# Designing a minibinder for an Aureispira MbnP-like protein

The target is a copper-binding protein MbnP-like domain-containing protein from Aureispira, possibly a single domain of it.

Target sequence: MKYWILIIAVALSVACANAQERVLEVEFRALYENKPLVLKSGLDQFQEKKIVFTRLKYYITNIELCLGNQSVWKEENSHHLVNQAQIETAKIALKIPKKLHYDKIKYQLGVDSLTNVSGAMGGDLDPTKGMYWAWNSGYINFKLEGIYEDCPTRKNKFQFHIGGYAGNIASVQKIEHKIRKEGAILVNVEVDQFLKELNLEEEHSLMSPSTKAVAFAERAALIFKVL

Starting binder: MTFEELEELRQDSQDALEDLGNAARAGGVRVRVRFPDDEDSVESVDFPVIEVADPDLTPEQRARVRRARRIIARARRAYREYLRERRR

A model of the two together, with the target as the first chain:
Amino acid sequence: MKYWILIIAVALSVACANAQERVLEVEFRALYENKPLVLKSGLDQFQEKKIVFTRLKYYITNIELCLGNQSVWKEENSHHLVNQAQIETAKIALKIPKKLHYDKIKYQLGVDSLTNVSGAMGGDLDPTKGMYWAWNSGYINFKLEGIYEDCPTRKNKFQFHIGGYAGNIASVQKIEHKIRKEGAILVNVEVDQFLKELNLEEEHSLMSPSTKAVAFAERAALIFKVL
Amino acid sequence: MTFEELEELRQDSQDALEDLGNAARAGGVRVRVRFPDDEDSVESVDFPVIEVADPDLTPEQRARVRRARRIIARARRAYREYLRERRR
Repeated sequence: MKYWILIIAVALSVACANAQERVLEVEFRALYENKPLVLKSGLDQFQEKKIVFTRLKYYITNIELCLGNQSVWKEENSHHLVNQAQIETAKIALKIPKKLHYDKIKYQLGVDSLTNVSGAMGGDLDPTKGMYWAWNSGYINFKLEGIYEDCPTRKNKFQFHIGGYAGNIASVQKIEHKIRKEGAILVNVEVDQFLKELNLEEEHSLMSPSTKAVAFAERAALIFKVL
Repeated sequence: MTFEELEELRQDSQDALEDLGNAARAGGVRVRVRFPDDEDSVESVDFPVIEVADPDLTPEQRARVRRARRIIARARRAYREYLRERRR
């Protein structure tokens, strides 16, 4: 009967598709002072005083692989929420052609303006994942929160919510890394470098789009490093 | 009320929505959050509306929905009062 022939054909098609693709893993590993960042740890210090990190969340979007200056692969529907409290989200699996050659990865830190103007969306862009501002401000691109002993705020909280998508206050950042060998990519997210030279007693709350938010977005982009 | 205190209430709303969303996903319950885009709104600021499509909420899940709605309503009220004070 012709449908055991169809079953064989489907099995062959699946085998051919699997042989033509491979998985490239990109992992985002948060560090504090060259050690894994642990949320709600009582062991960290900033400027010799206790600091506790409570949230680290950010969007990795529009992932692209390049060979030299040529784009050779782009991820479709490329929106990934990395949530340090759910560490499995820090590993992004890309299905790429088996024989693809590349020496560079590009992506954005944050959600692009076109996606923002579409309003609240689902999946990793679901507002119940804590990265969408009420009050017409769109997505938060990078969120770092914690408690610092000398913060003058309620419960000593510091909050950096970096977002904004309009015109000159769009805070999305383009990041690229040269890749020395093909294989799993490890991106370190050096949180201590974000805090370097900040005075958390004075600069502790960023909760709205602004030109200041753009400056902090540029600061955040610099902490993403490939070894 | 300072602007910073108002921002903290907004953050409380976002935290409550996230807590509800995490609990709903863990329990397999559908909870939708809608941000009204009605141009007839007088506030011009989106406030989340929690829509529960699944009638089989547990008592714990219902309590989380009520808590989230209460926190959002408080933030909305505070924001409206803040705007009125600035129009004087």

All structures and binding effects here are computed rather than measured.

## 1. D12N/D15G/D46Y

In the binder's first helix, D12 has no stable contact and D15 forms a salt bridge with target R55. Loop residue D46 grazes target A134, W135 and N136. How does D12N/D15G/D46Y affect binding?

Prediction: Binding is greatly impaired, and no reliable bound arrangement emerges. Glycine removes the charge that pairs with R55 and may loosen the helix, but the three mutations cannot be judged separately.

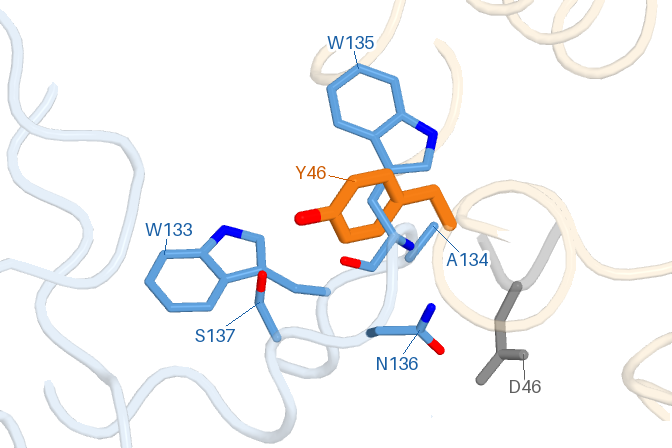
D46Y overlaid on the parent's pose near target A134, W135 and N136, with the old side chain gray, the new one orange and target residues blue. In every panel, a dashed line is a polar contact in that particular model; some don't hold up in repeat predictions, and the text doesn't count them.

## 2. Q11A

Binder Q11, in the first helix, hydrogen-bonds to target H161. Would Q11A be worth keeping?

Prediction: Yes, binding improves, and this design becomes the parent sequence. A11 only brushes target Q159, H161 and M207, but binder R10 gains hydrogen bonds to target S137 and the A134 backbone, and binder E7 gains one to target S208. The smaller side chain may let its neighbours settle closer.

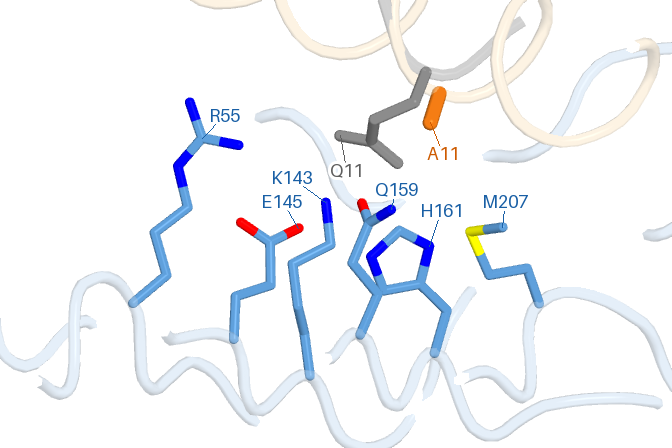
Q11A beside target Q159, H161 and M207.

## 3. E7L

Binder E7, early in the first helix, rests against target M207 and hydrogen-bonds to S208. Is E7L bad news for binding?

Prediction: No, it is neutral news, and the parent sequence stays. Leucine packs against both residues, while binder R10 loses a hydrogen bond to S208. Nonpolar contact may offset the lost polar bonds.

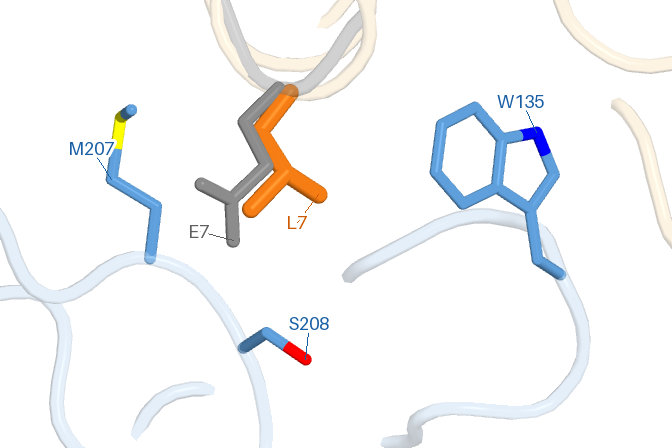
E7L beside target M207 and S208.

## 4. D46K

The backbone of binder loop residue D46 hydrogen-bonds to that of target W135. Does D46K make the binder less sticky?

Prediction: No, it is about equally sticky, and the mutation is not kept. K46 lies against target N136 without the backbone bond. Binder Q14 gains contacts with target W133 and A134 as binder R10 loses two hydrogen bonds. The negative charge at 46 appears dispensable.

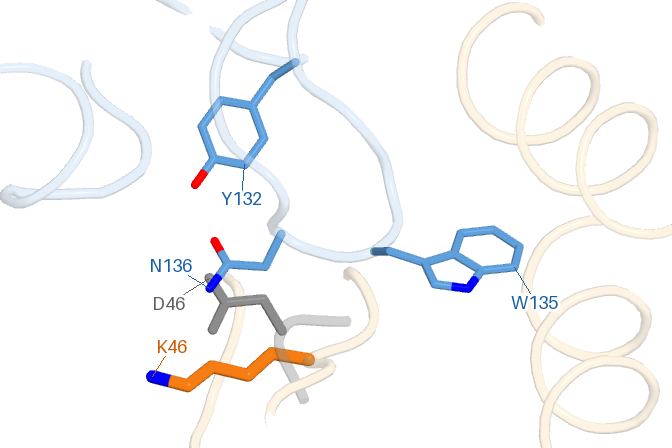
D46K near target W135 and N136.

## 5. E18D

Binder E18, midway along the first helix, forms a salt bridge with target K57 and packs against K129 and G130. With E18D as the only difference, would binding remain the same?

Prediction: No, it would fall sharply, so E18 stays. Aspartate keeps the salt bridge but loses the packing, and binder R10 loses its bonds to target A134 and S137. Being one carbon shorter, aspartate may reach K57 only at a cost to the fit elsewhere.

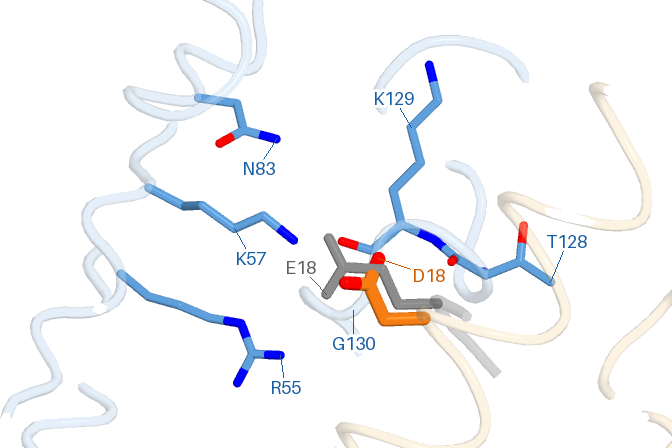
E18D among target K57, K129 and G130.

## 6. N22S/R25T/F47V

Late in the binder's first helix, N22 grazes target Q86, while R25 hydrogen-bonds to target T128 and leans on K129. Binder loop residue F47 packs against target W135. What is the outcome of N22S/R25T/F47V?

Prediction: Binding is severely impaired, and the design is dropped. None of the new residues holds a contact, and the binder shifts, separating its L6 from W135. Shortening side chains at two distant anchors probably contributes, though their shares are unknown.

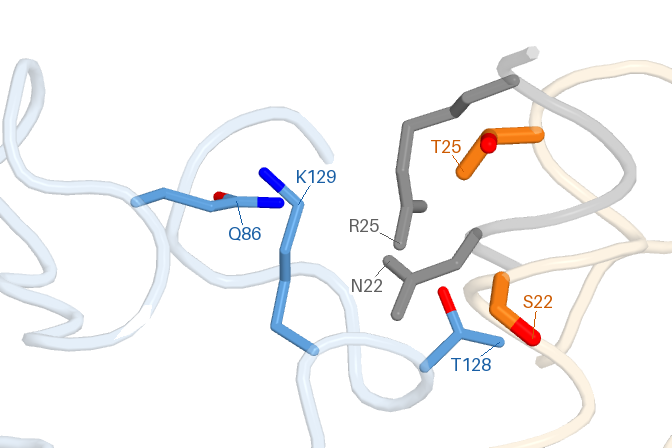
R25T and N22S near target Q86, T128 and K129.

## 7. L6E/V33L/S44G

Binder L6, in the first helix, packs against target W135, and strand residue V33 against target T128. The backbone of binder loop residue S44 hydrogen-bonds to target N136. Is L6E/V33L/S44G worth adopting?

Prediction: No, binding declines steeply. L33 touches both P127 and T128 of the target, but E6 and G44 lose their contacts. A carboxylate is a poor partner for a tryptophan ring, and glycine may slacken the loop; either could contribute.

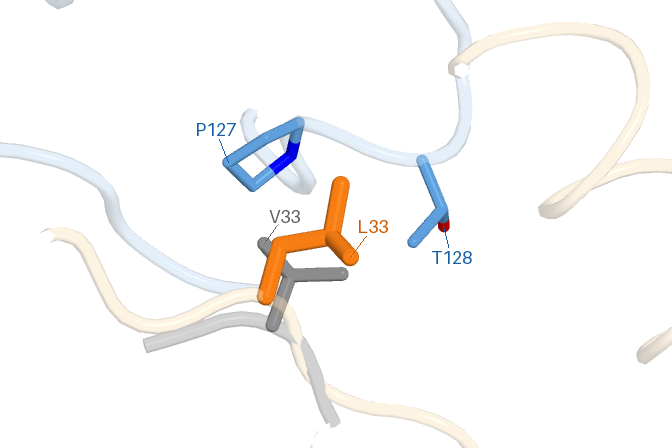
V33L beside target P127 and T128.

## 8. L6H/E7R/D46H

Binder L6 and D46 both meet target W135, through side chain and backbone respectively, while binder E7 contacts target M207 and S208. Does L6H/E7R/D46H spell trouble?

Prediction: Yes, binding suffers badly, and the parent sequence stays. H6 scarcely reaches W135, R7 keeps only M207, and H46 rests on target N136. Binder R10 also loses its hold on target W133 and A134. Positions 7 and 46 each tolerate a different substitution, which casts suspicion on L6H without isolating it.

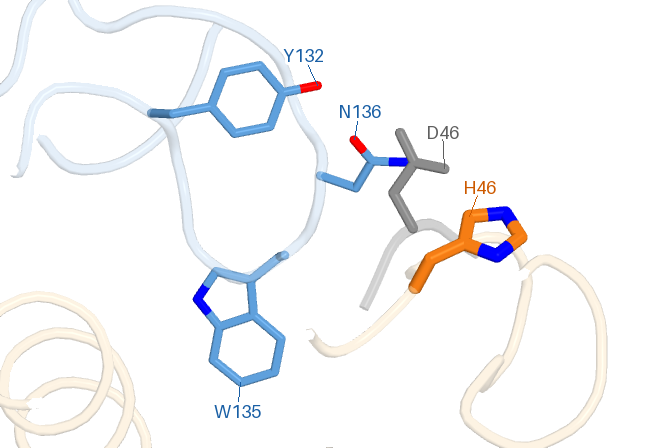
D46H near target W135 and N136.

## 9. E8Y/D12E/E18D

On the binder's first helix, E8 forms a salt bridge with target R154, hydrogen-bonds to Q159 and packs against M207. Binder D12 grazes R154, and E18 meets target K57, K129 and G130. Is E8Y/D12E/E18D less sticky?

Prediction: Yes, it is less sticky and is set aside. Y8 only skims Q159 and M207, and E12 has no lasting contact. D18 keeps its packing here and pairs with target R55 and K57, while binder D15 and D19 gain salt bridges. These may explain why the decline is milder than with E18D alone.

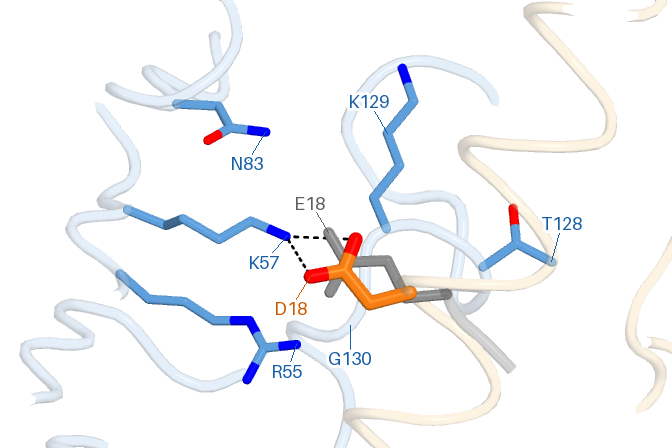
E18D among target R55, K57, K129 and G130.

## 10. F3S/L17Y/E18G

In the binder's first helix, F3 packs against target S208, L17 brushes target P127 and T128, and E18 pairs with target K57. Would binding hold steady with F3S/L17Y/E18G?

Prediction: No, it would decrease drastically, with no dependable pose, so the design is discarded. Glycine's lack of both charge and reach is a plausible cause, though losing F3 or adding a bulky tyrosine may also matter.

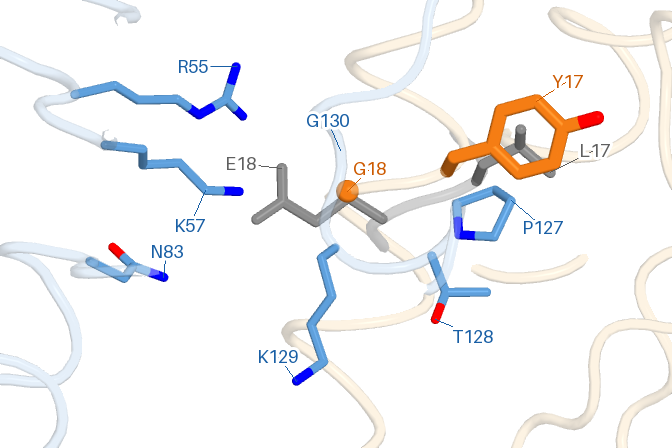
E18G and L17Y near target K57, P127, T128, K129 and G130.

## 11. E7L/Q14V/L17I

Along the binder's first helix, E7 contacts target M207 and S208, Q14 lightly touches several target residues including G130, Y132 and W133, and L17 brushes target P127 and T128. How does E7L/Q14V/L17I affect binding?

Prediction: Binding improves, and all three mutations enter the parent sequence. L7 packs against M207 and S208, V14 against G130, and I17 against T128. Since E7L alone is neutral, the gain may come from compact, branched side chains fitting this target surface at 14 and 17, though neither is tested alone.

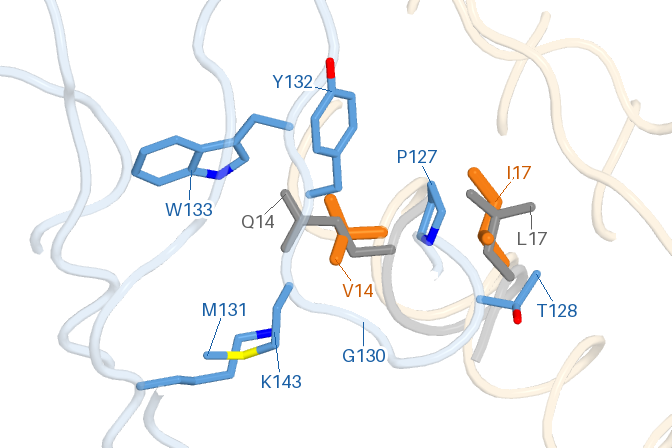
Q14V and L17I near target P127, T128, G130 and W133.

## 12. R10Q/V29I/S44P

Binder R10, in the first helix, packs against target W133 and W135 and hydrogen-bonds to S137, S208 and the backbones of A134 and M207. In the binder's loops, V29 has no stable contact and S44 bonds through its backbone to target N136. Would R10Q/V29I/S44P be worth keeping?

Prediction: No, binding declines. Q10 still meets both tryptophans but bonds only to the W135 backbone. I29 and P44 make no lasting contact, and binder D46 loses its bonds to W135. The thinner hydrogen-bond network is a likely cause.

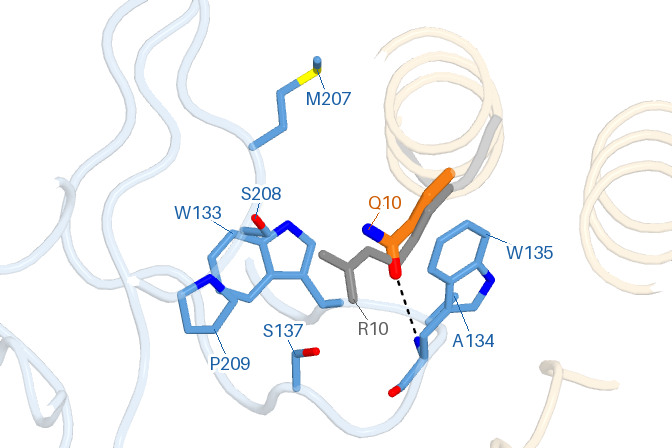
R10Q among target W133, A134, W135, S137, M207 and S208.

## 13. L6R/I17V/V33E

Binder L6 rests on target W135, while helix residue I17 and strand residue V33 both rest on target T128. Is L6R/I17V/V33E bad news?

Prediction: Yes, binding suffers heavily, and the design is dropped. All three contacts vanish and the binder moves, pulling its L7 and E8 off target M207. Placing charges at two nonpolar contacts probably contributes, as may the smaller valine.

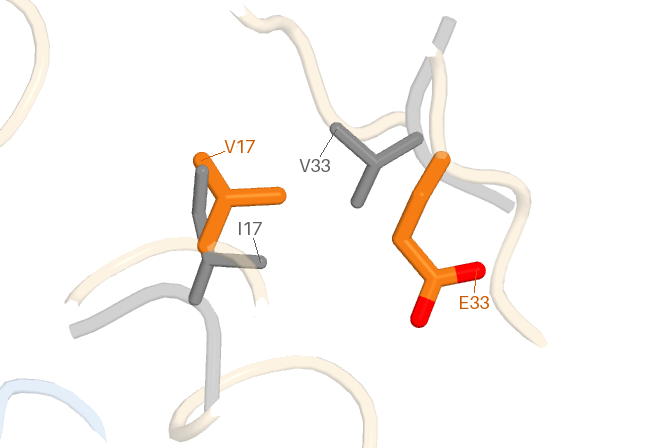
I17V and V33E, with no target residue close enough to be drawn.

## 14. Y79I

Y79, in the binder's second helix, packs against target W135. Does Y79I reduce stickiness?

Prediction: No, the binder is about as sticky, and Y79 stays. Isoleucine still meets W135, and binder Y82 and L83 join it as F47 loses contact. The nonpolar surroundings of this tryptophan seem able to rearrange.

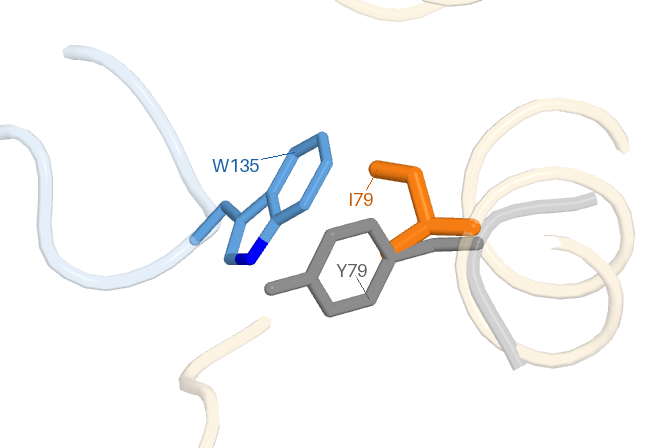
Y79I beside target W135.

## 15. R10Q

Binder R10 lies against target W133 and W135 and bonds to A134, S137, M207 and S208. If R10Q were the only difference, would binding remain the same?

Prediction: No, it would decrease, so R10 stays. Glutamine keeps the tryptophan packing and bonds to the A134 and W135 backbones, but loses S137, M207 and S208. Binder residues 44 to 46 also lose contacts. Arginine's length and multiple hydrogen-bond donors probably let it link two target loops, and this mutation could account for design 12.

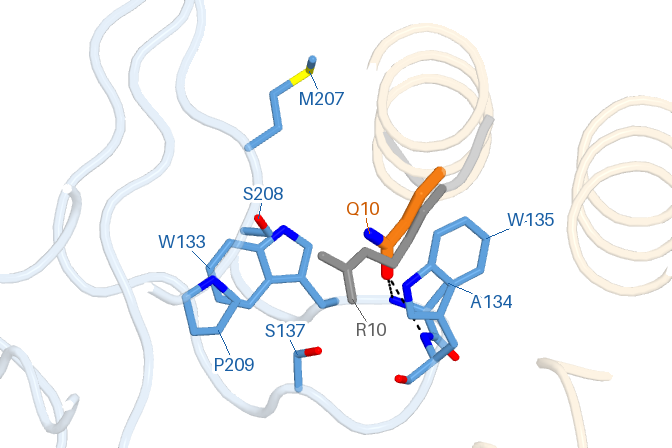
R10Q near target W133, W135, S137, M207 and S208.

## 16. S13V

Binder S13, in the first helix, has no stable target contact. What does S13V do to binding?

Prediction: Binding is essentially unchanged, and the mutation is not kept. Valine likewise makes no contact, which may explain the tolerance, although binder S44 loses its bond to target N136.

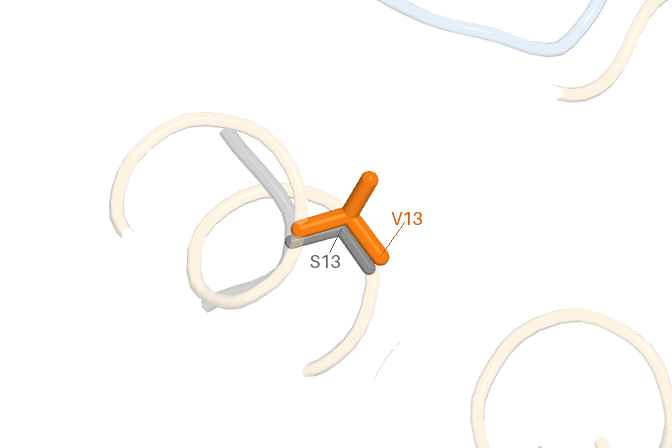
S13V, with no target residue near enough to be shown.

## What this target wants from a binder

The best design is number 11, carrying E7L/Q11A/Q14V/L17I. It is predicted to bind far better than the starting binder, with a confidently modelled interface.

Final binder: MTFEELLELRADSVDAIEDLGNAARAGGVRVRVRFPDDEDSVESVDFPVIEVADPDLTPEQRARVRRARRIIARARRAYREYLRERRR

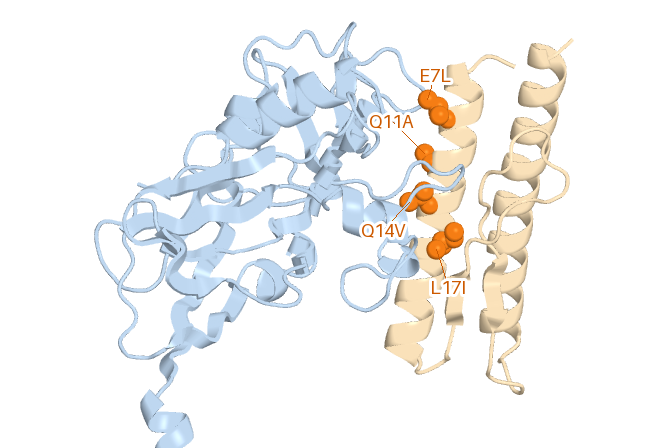
The final complex, with the target pale blue, the binder pale orange and the mutated side chains as orange spheres.

The predictions favor arginine at binder position 10, linking the target's W133–S137 loop to M207 and S208, and glutamate at 18, reaching target R55, K57, K129 and G130. Shortening either lowers predicted binding, even when the charge at 18 is kept. They also favor small alanine at 11 and, as a pair, nonpolar valine at 14 and isoleucine at 17, against target G130 and T128.

In the model, binder L6, V45, F47 and Y79 surround target W135, while binder V33 and F35 cover target P127, T128, Y132 and A134. These positions appear to suit nonpolar side chains. Binder D15 pairs with target R55, binder R25 bonds to target T128, and binder residues 44 to 46 hydrogen-bond to target W135 and N136.

Positions 7, 13, 46 and 79 each tolerate the single substitution tried. The predictions argue against polar or charged residues at 6, a charge at 33, glycine at 15 or 18, and trimming R25 and F47, although these warnings all come from combined mutations.